The target was uL22, a protein of the large subunit of the bacterial ribosome. The binding site was a largely acidic surface made of helical stretches and nearby loops.

Target sequence: MQAAAKLRFARISAQKGRLVADQIRGLPVEQALNILSFSNKKGADLMKKLLDSAIANAENNEGADIDELKVASVMVDEGPTMKRIRARAKGRAARILKRTSHFTVIVSDK

The starting binder, an antibody Fv: VH: QVQLVQSGAEVKKPGASVKVSCKASGYLFDYYPIHWVRQAPGQRPEWMGWIKPKNGETKYSQKFQDRVNLTRDTSASTVFMELINLRFEDTAIYYCIRGKSFNPWGQGTLVTVSS VL: EIVLTQSPLSLPVTLGQPASISCRSSQDLENKNGYIFLNWFQQRPGQSPRRLIYKASKRSSGVPDRFSGSGSGTDFTLRISRVEAEDIGVYYCMQNYEDPATFGQGTRLEIK

Structure prediction before any mutation:
């Protein structure tokens, strides 16, 4: 069986999100959770919450045992990029890009 | 190594209450429900309820719902089962158990109700 | 709630011979994904139960391969290919398809 969770419009670039995704893809969920819990990367907290949701979906909706769950898939897609104007003390204005991404986590016991 | 270590045996009088502790180690405590089951002498095990440590959510057997309370202390990785208004027929070994498919079991706590 | 009925309730066996224990459920234990929520436990004298088999046929880690589970629908079997002295105890089937989890009556395995 499979269970999924999605997080849209995460405030992290897809590039940074994929670094976190690569750390956990294919691993047993307990090992993945340990990696995310000790990671200093910004996206680790977001990914951990998403993985928690996928695990809860597997247990509650599909009757899965967490001991047998693996991170079957992690997908990170680019979301909208937001442009922001930031005032500077010496300059007039600076444009700052705020990238977003969409995370999908799929857990499976197969 | 996954372990569930329970508090020691108790002797109680009818009408009293008992609180059994179950300390978990060797795994991610928040991610597994803890079930409680009792086994009277010579009888099959009987399910009492479960608790989800992450949020404290509980579900109780209809037989026990008025007398059992499950709680947890997340910082100590410990779950507690309290059974009130004890009767002679509550004499049993009480087990805490990890997860949906019951692996592993704690070592058991004998509760004896006698006058 | 789901009723599990074991047979036999007492099973004397000769060392080295096979043993089979049956468990019948009052309802189908298979979910939409094809997983079967029937489990087998061994309780040696004076000990807490130990999970042998889960999902009807999967052996728990550390359980010898002489133990096997089979079955589907409402009829399930635990088999011990060659009984050893350490296998003495009571065997329970248990369903975790729905709450409350329920157990069979137990099968006491004894050496003749």
């Amino acid at each position: 069986m499979q269970a999924a969770a999605k997080l849209r419009f995460a405030r992290i670039s897809a590039q940074k999100g994929r670094l976190v995704a690569d750390q956990i893809r294919g691993l047993p969920v307990e090992q993945a959770l340990n990696i995310l819990s000790f990671s200093n990367k910004k996206g680790a907290d977001l990914m951990k919450k998403l993985l928690d949701s996928a695990i809860a979906n597997a247990e509650n909706n599909e009757g899965a045992d967490i001991d047998e769950l693996k991170v079957a898939s992690v997908m990170v897609d680019e979301g909208p990029t937001m442009k922001r104007i930031r005032a500077r003390a010496k300059g007039r204005a600076a444009r700052i890009l705020k990238r977003t991404s969409h995370f999908t986590v799929i857990v499976s016991d197969k | 190594q996954v372990q569930l270590v329970q508090s020691g045996a108790e002797v109680k009088k009818p009408g009293a209450s008992v609180k059994v502790s179950c300390k978990a180690s060797g795994y991610l405590f928040d991610y597994y429900p803890i079930h409680w089951v009792r086994q009277a002498p010579g009888q099959r095990p009987e399910w009492m309820g479960w608790i989800k440590p992450k949020n404290g959510e509980t579900k109780y057997s209809q037989k026990f719902q008025d007398r059992v309370n499950l709680t947890r202390d997340t910082s100590a990785s410990t779950v507690f089962m309290e059974l009130i208004n004890l009767r002679f027929e509550d004499t049993a070994i009480y087990y805490c158990i990890r997860g949906k498919s019951f692996n592993p079991w704690g070592q058991g706590t004998l509760v004896t109700v006698s006058s | 709630e789901i009723v599990l009925t074991q047979s036999p309730l007492s099973l004397p066996v000769t060392l080295g011979q096979p043993a089979s224990i049956s468990c019948r459920s009052s309802q189908d234990l298979e979910n939409k994904n094809g997983y079967i929520f029937l489990n087998w436990f061994q309780q040696r004298p004076g000990q807490s139960p130990r999970r042998l088999i889960y999902k009807a046929s999967k052996r728990s880690s550390g359980v010898p391969d002489r133990f096997s589970g089979s079955g589907s629908g409402t009829d399930f079997t635990l088999r011990i290919s060659r009984v050893e002295a350490e296998d003495i105890g009571v065997y329970y089937c248990m369903q975790n398809y729905e709450d409350p989890a329920t157990f069979g009556q137990g099968t006491r395995l004894e050496i003749k």

All structures and outcomes here came from computation, and none was measured in a lab. Binder residues carry HC (heavy chain) or LC (light chain) and are numbered sequentially along each chain, while residues without a prefix are the target's. Each mutant was built on, and compared with, the template: the best design up to that point.

Changing HC tyrosine 31 to glycine, in CDR-H1, decreased predicted affinity. The tyrosine had packed against Leu33 and Asp52 and hydrogen-bonded to Asp52, whereas glycine made only a backbone hydrogen bond to Asn60. The pose shifted, and HC Tyr32 left Ile66 and Asp67, suggesting that the ring had helped seat the loop.

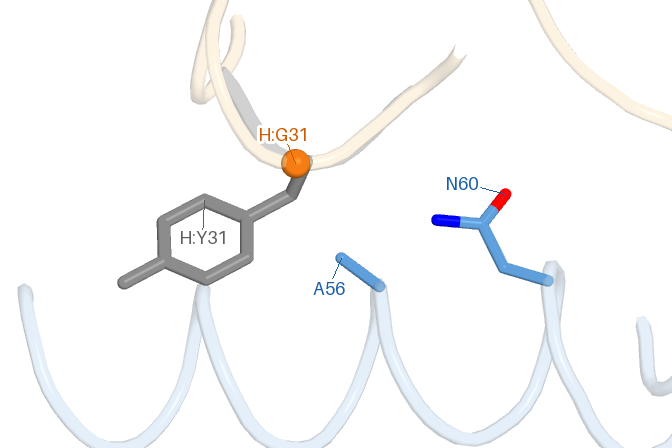
HC tyrosine 31 to glycine near Ala56 and Asn60, with the old binder overlaid on the new pose (old side chain gray, new orange, target blue). Throughout, dashed lines are the polar contacts of just the one model drawn; the discussion ignores those that don't recur across predictions.

HC leucine 28 to isoleucine, in the same loop, left predicted affinity about level. Isoleucine kept the backbone hydrogen bond to Glu30 and the packing on Glu30 and Leu33, and also touched Asn34. The two similarly sized hydrophobes seemed interchangeable, and the template stayed.

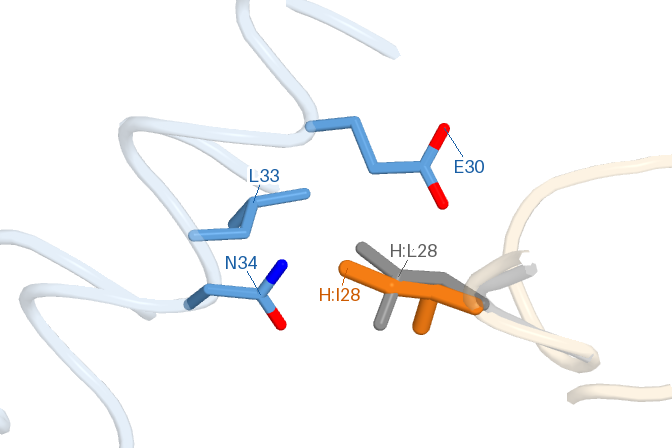
HC leucine 28 to isoleucine beside Glu30, Leu33 and Asn34.

With LC asparagine 33 to aspartate, in CDR-L1, the binder was about as likely to bind, by the model. Asparagine had rested on Met1 and hydrogen-bonded to Glu62, but aspartate only grazed them, and HC Lys54 lost its salt bridge to Asp52. The contacts did not explain why this cost so little.

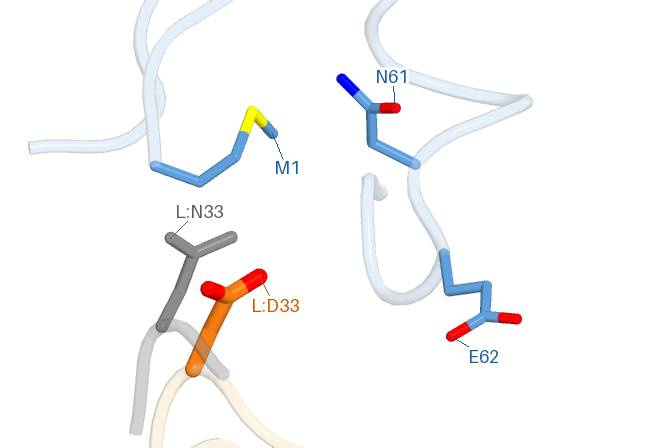
LC asparagine 33 to aspartate near Met1, Asn61 and Glu62.

Pairing HC leucine 28 to glutamine with HC tyrosine 31 to tryptophan was predicted to destabilize the complex severely. No reliable pose emerged, so there were no new contacts to read. Both original residues had packed on Leu33, and disturbing them together may have unseated CDR-H1.

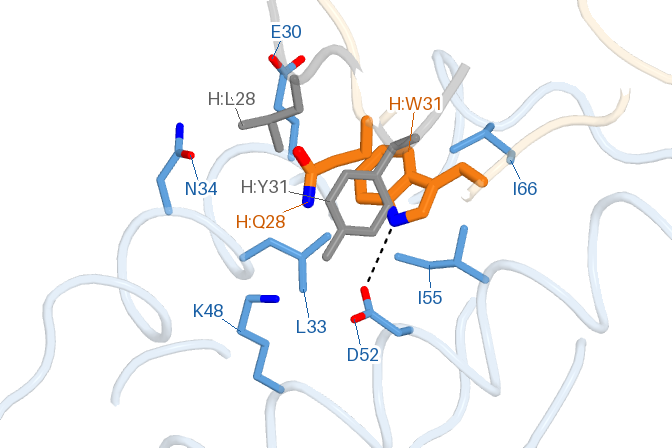
HC leucine 28 to glutamine and HC tyrosine 31 to tryptophan, with target residues including Glu30, Leu33 and Asp52.

HC serine 101 to leucine, in CDR-H3, made little difference to predicted affinity. A hydrogen bond to Asp65 gave way to packing on the same residue, and LC Lys58 lost its salt bridge to Glu68. The added packing may have offset those losses, and serine was retained.

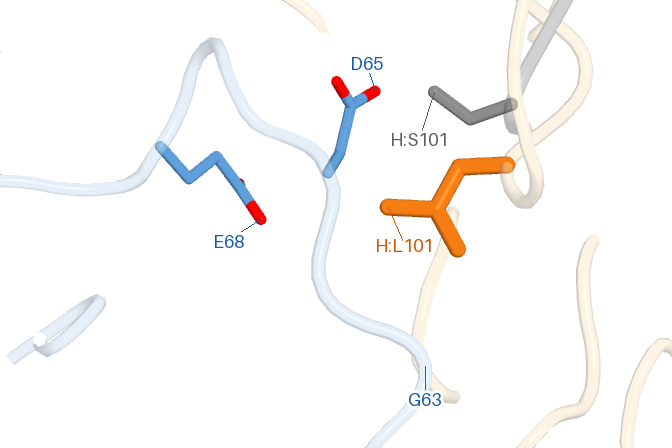
HC serine 101 to leucine beside Gly63, Asp65 and Glu68.

Predicted affinity increased with LC phenylalanine 37 to glutamate, in CDR-L1. The ring had lain against Gly63, which glutamate hardly reached, but LC Lys32 gained a hydrogen bond to the Asn61 backbone. The benefit may therefore have been indirect, through how the loop settled. This mutant became the template.

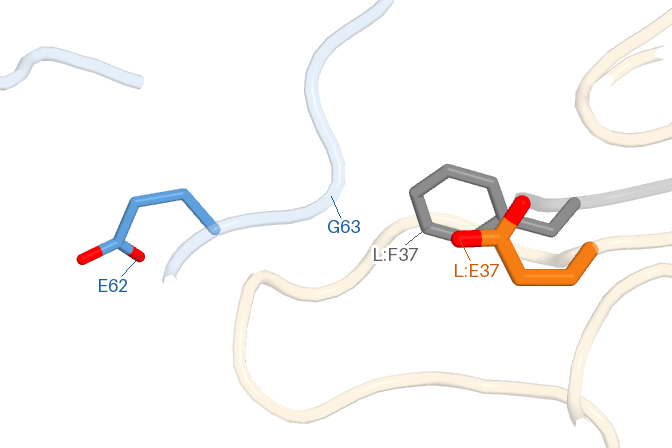
LC phenylalanine 37 to glutamate near Glu62 and Gly63.

HC tyrosine 32 to histidine, in CDR-H1, was predicted to stabilize the complex. Tyrosine had packed on Ile66 and Asp67 and hydrogen-bonded to Asp67. Histidine kept only the Ile66 contact, while HC Lys100 came to rest against Asp65. The smaller ring perhaps let CDR-H3 sit closer, and it was carried forward.

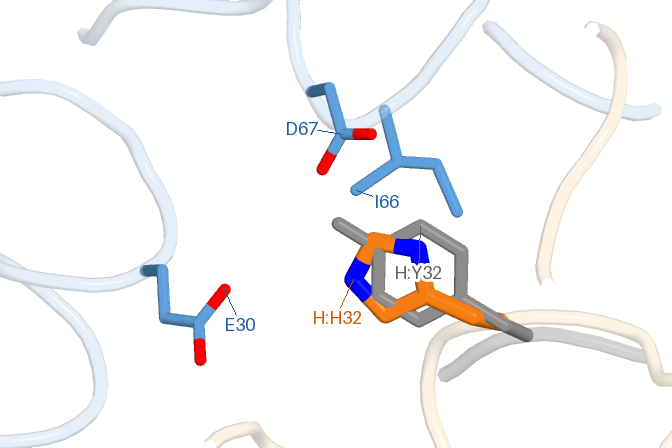
HC tyrosine 32 to histidine with Glu30, Ile66 and Asp67.

LC asparagine 33 to lysine made the binder less likely to bind, by the model. In this template, asparagine touched Met1 and hydrogen-bonded to both the side chain and backbone of Glu62. Lysine formed a salt bridge with Glu62 but gave up the backbone bond, while LC Lys32 let go of Asn61 and HC Lys100 of Gly63 and Asp65. Matching charge apparently could not replace a short amide's close fit.

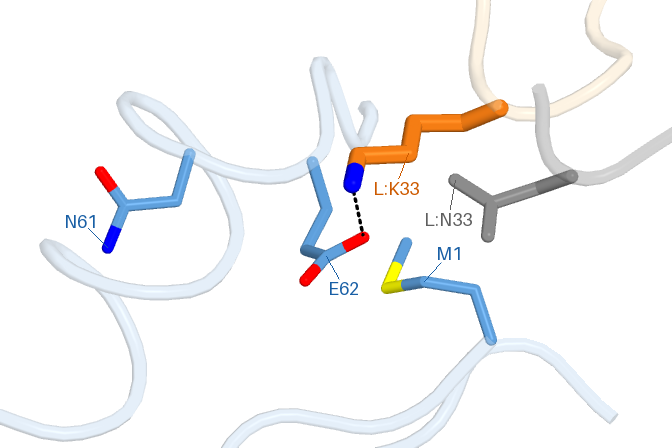
LC asparagine 33 to lysine near Met1, Asn61 and Glu62.

Combining HC leucine 28 to isoleucine with LC asparagine 33 to glutamate lowered predicted affinity. Isoleucine reproduced leucine's contacts, but glutamate lost the hydrogen bonds to Glu62, and the bond from LC Lys32 to Asn61 disappeared. Since isoleucine alone had been neutral in an earlier template, glutamate was the likelier cause.

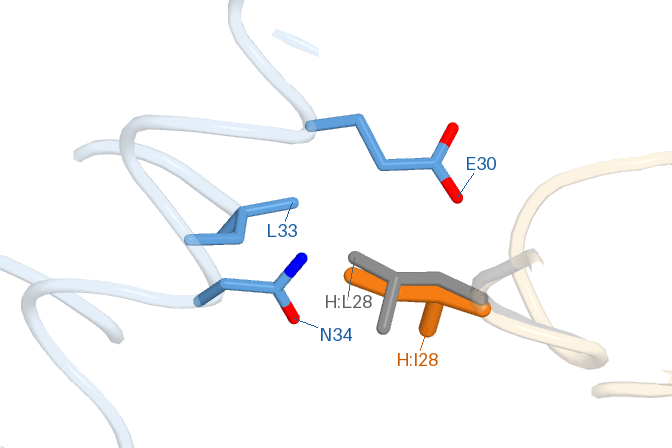
HC leucine 28 to isoleucine, one of the paired substitutions, beside Glu30, Leu33 and Asn34.

On its own, HC tyrosine 31 to tryptophan was predicted to destabilize the complex. The larger ring still packed on Leu33 and Asp52 and reached Ile55 and Ile66, but the hydrogen bond to Asp52 was gone. Glycine had lost that bond too, pointing to a role for the tyrosine hydroxyl.

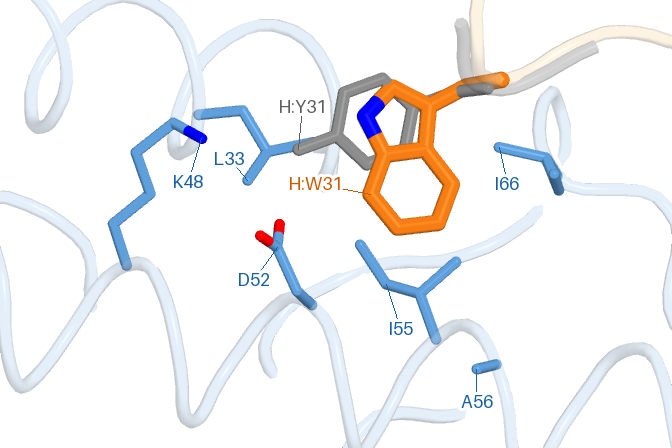
HC tyrosine 31 to tryptophan among Leu33, Asp52, Ile55 and Ile66.

HC proline 33 to isoleucine, in CDR-H1, together with LC glutamate 37 to tyrosine, raised predicted affinity. Proline had only brushed Glu59, and isoleucine made no lasting contact. Tyrosine hydrogen-bonded to the Gly63 backbone, where glutamate had held nothing steadily. LC Asn31 also bonded to the Glu62 backbone and HC Tyr31 reached Ile66, though contacts from HC Lys100 to Gly63 and LC Asn33 to Met1 lapsed. Tyrosine offered the more visible explanation, but neither substitution was tested alone. Both entered the template.

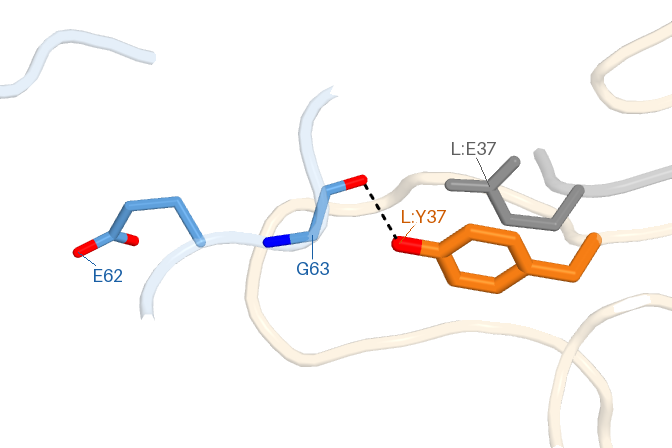
LC glutamate 37 to tyrosine, one of the paired substitutions, beside Glu62 and Gly63.

In CDR-L2, LC lysine 55 to aspartate plus LC lysine 58 to arginine left the binder far less likely to bind, by the model. Both lysines had formed salt bridges with Glu68, and the mutant had no dependable pose. Placing an acid next to Glu68 plausibly caused repulsion, although arginine's share could not be separated.

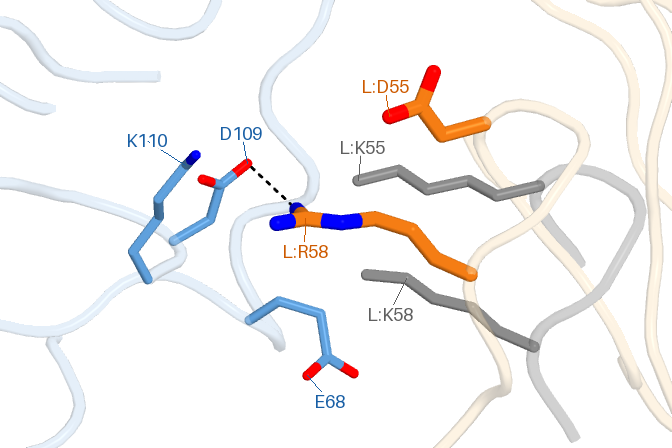
LC lysine 55 to aspartate and LC lysine 58 to arginine, with Glu68, Asp109 and Lys110.

Predicted affinity fell sharply with HC leucine 28 to tyrosine. The ring still packed on Leu33 and Asn34, but both the packing on Glu30 and the backbone hydrogen bond to it were lost. Tyrosine was probably too bulky to sit as leucine and isoleucine had.

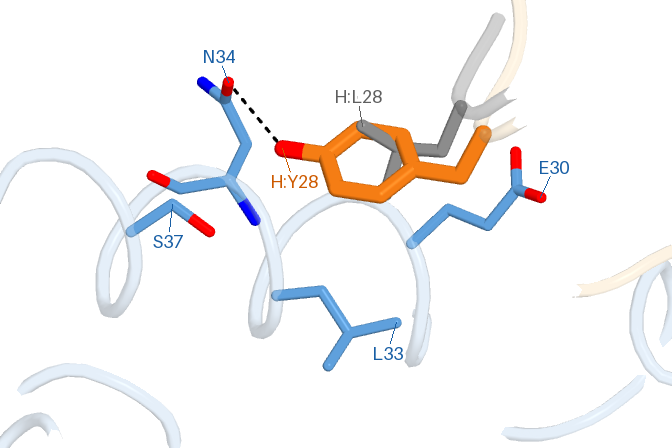
HC leucine 28 to tyrosine near Glu30, Leu33, Asn34 and Ser37.

HC leucine 28 to lysine with LC tyrosine 37 to glutamine was predicted to destabilize the complex greatly. Lysine preserved the contacts with Glu30 and Leu33 and hydrogen-bonded to Asn34. Glutamine lost the bond to Gly63, while LC Asn31 released Glu62 and HC Tyr31 left Ile66. Those losses pointed toward the LC substitution, but a charged residue against Leu33 may also have hurt.

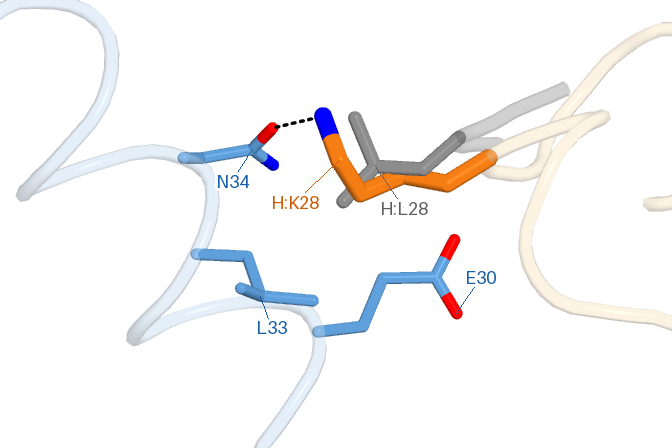
HC leucine 28 to lysine, one of the paired substitutions, beside Glu30, Leu33 and Asn34.

LC asparagine 33 to serine decreased predicted affinity. Serine hydrogen-bonded to the Glu62 side chain but no longer to its backbone, and a new salt bridge from LC Lys55 to Asp109 did not compensate. Lysine and glutamate had also lost that backbone bond. Its absence from the starting design may explain why aspartate was tolerated there.

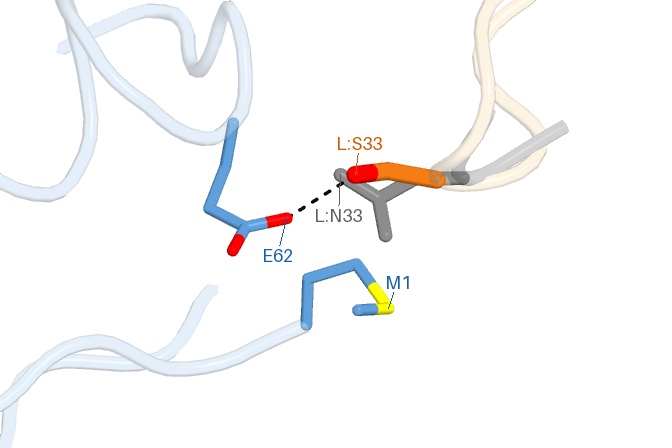
LC asparagine 33 to serine near Met1 and Glu62.

The best design overall carried HC tyrosine 32 to histidine, HC proline 33 to isoleucine and, by way of glutamate, LC phenylalanine 37 to tyrosine. Its interface was modelled with confidence, and its predicted affinity was far above that of the starting binder.

Final sequence: VH: QVQLVQSGAEVKKPGASVKVSCKASGYLFDYHIIHWVRQAPGQRPEWMGWIKPKNGETKYSQKFQDRVNLTRDTSASTVFMELINLRFEDTAIYYCIRGKSFNPWGQGTLVTVSS VL: EIVLTQSPLSLPVTLGQPASISCRSSQDLENKNGYIYLNWFQQRPGQSPRRLIYKASKRSSGVPDRFSGSGSGTDFTLRISRVEAEDIGVYYCMQNYEDPATFGQGTRLEIK

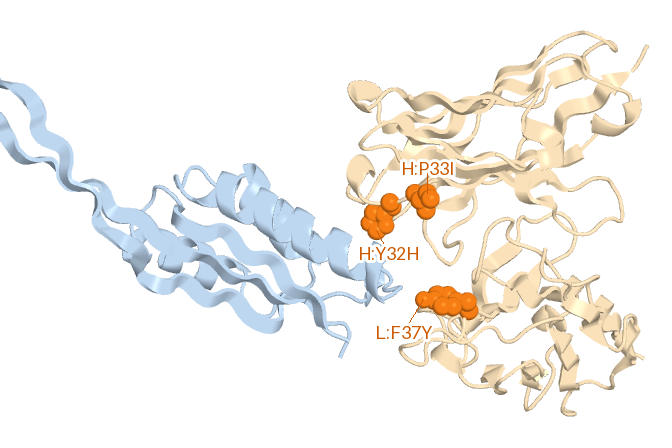
The final complex, with the target pale blue, the binder pale orange and the changed side chains as orange spheres.

For this target, the predictions favored a compact hydrophobe at HC 28 against Glu30 and Leu33, and tyrosine at HC 31 to combine packing with a hydrogen bond to Asp52. Histidine suited HC 32, packing on Ile66 and, in the final model, bonding to Glu30. In CDR-L1, they favored polar side chains able to bond to the backbone from Asn61 to Gly63, notably LC Asn33 and LC Tyr37, the latter gained alongside HC Ile33.

Positive residues met the target's acids: LC Lys55 and LC Lys58 at Glu68, and the untested HC Lys54 and HC Arg98 at Asp52 and Asp67. The changes to avoid, by these predictions, were an aromatic ring at HC 28, glycine or tryptophan at HC 31, trading away the backbone bond of LC Asn33, and probably an acid facing Glu68.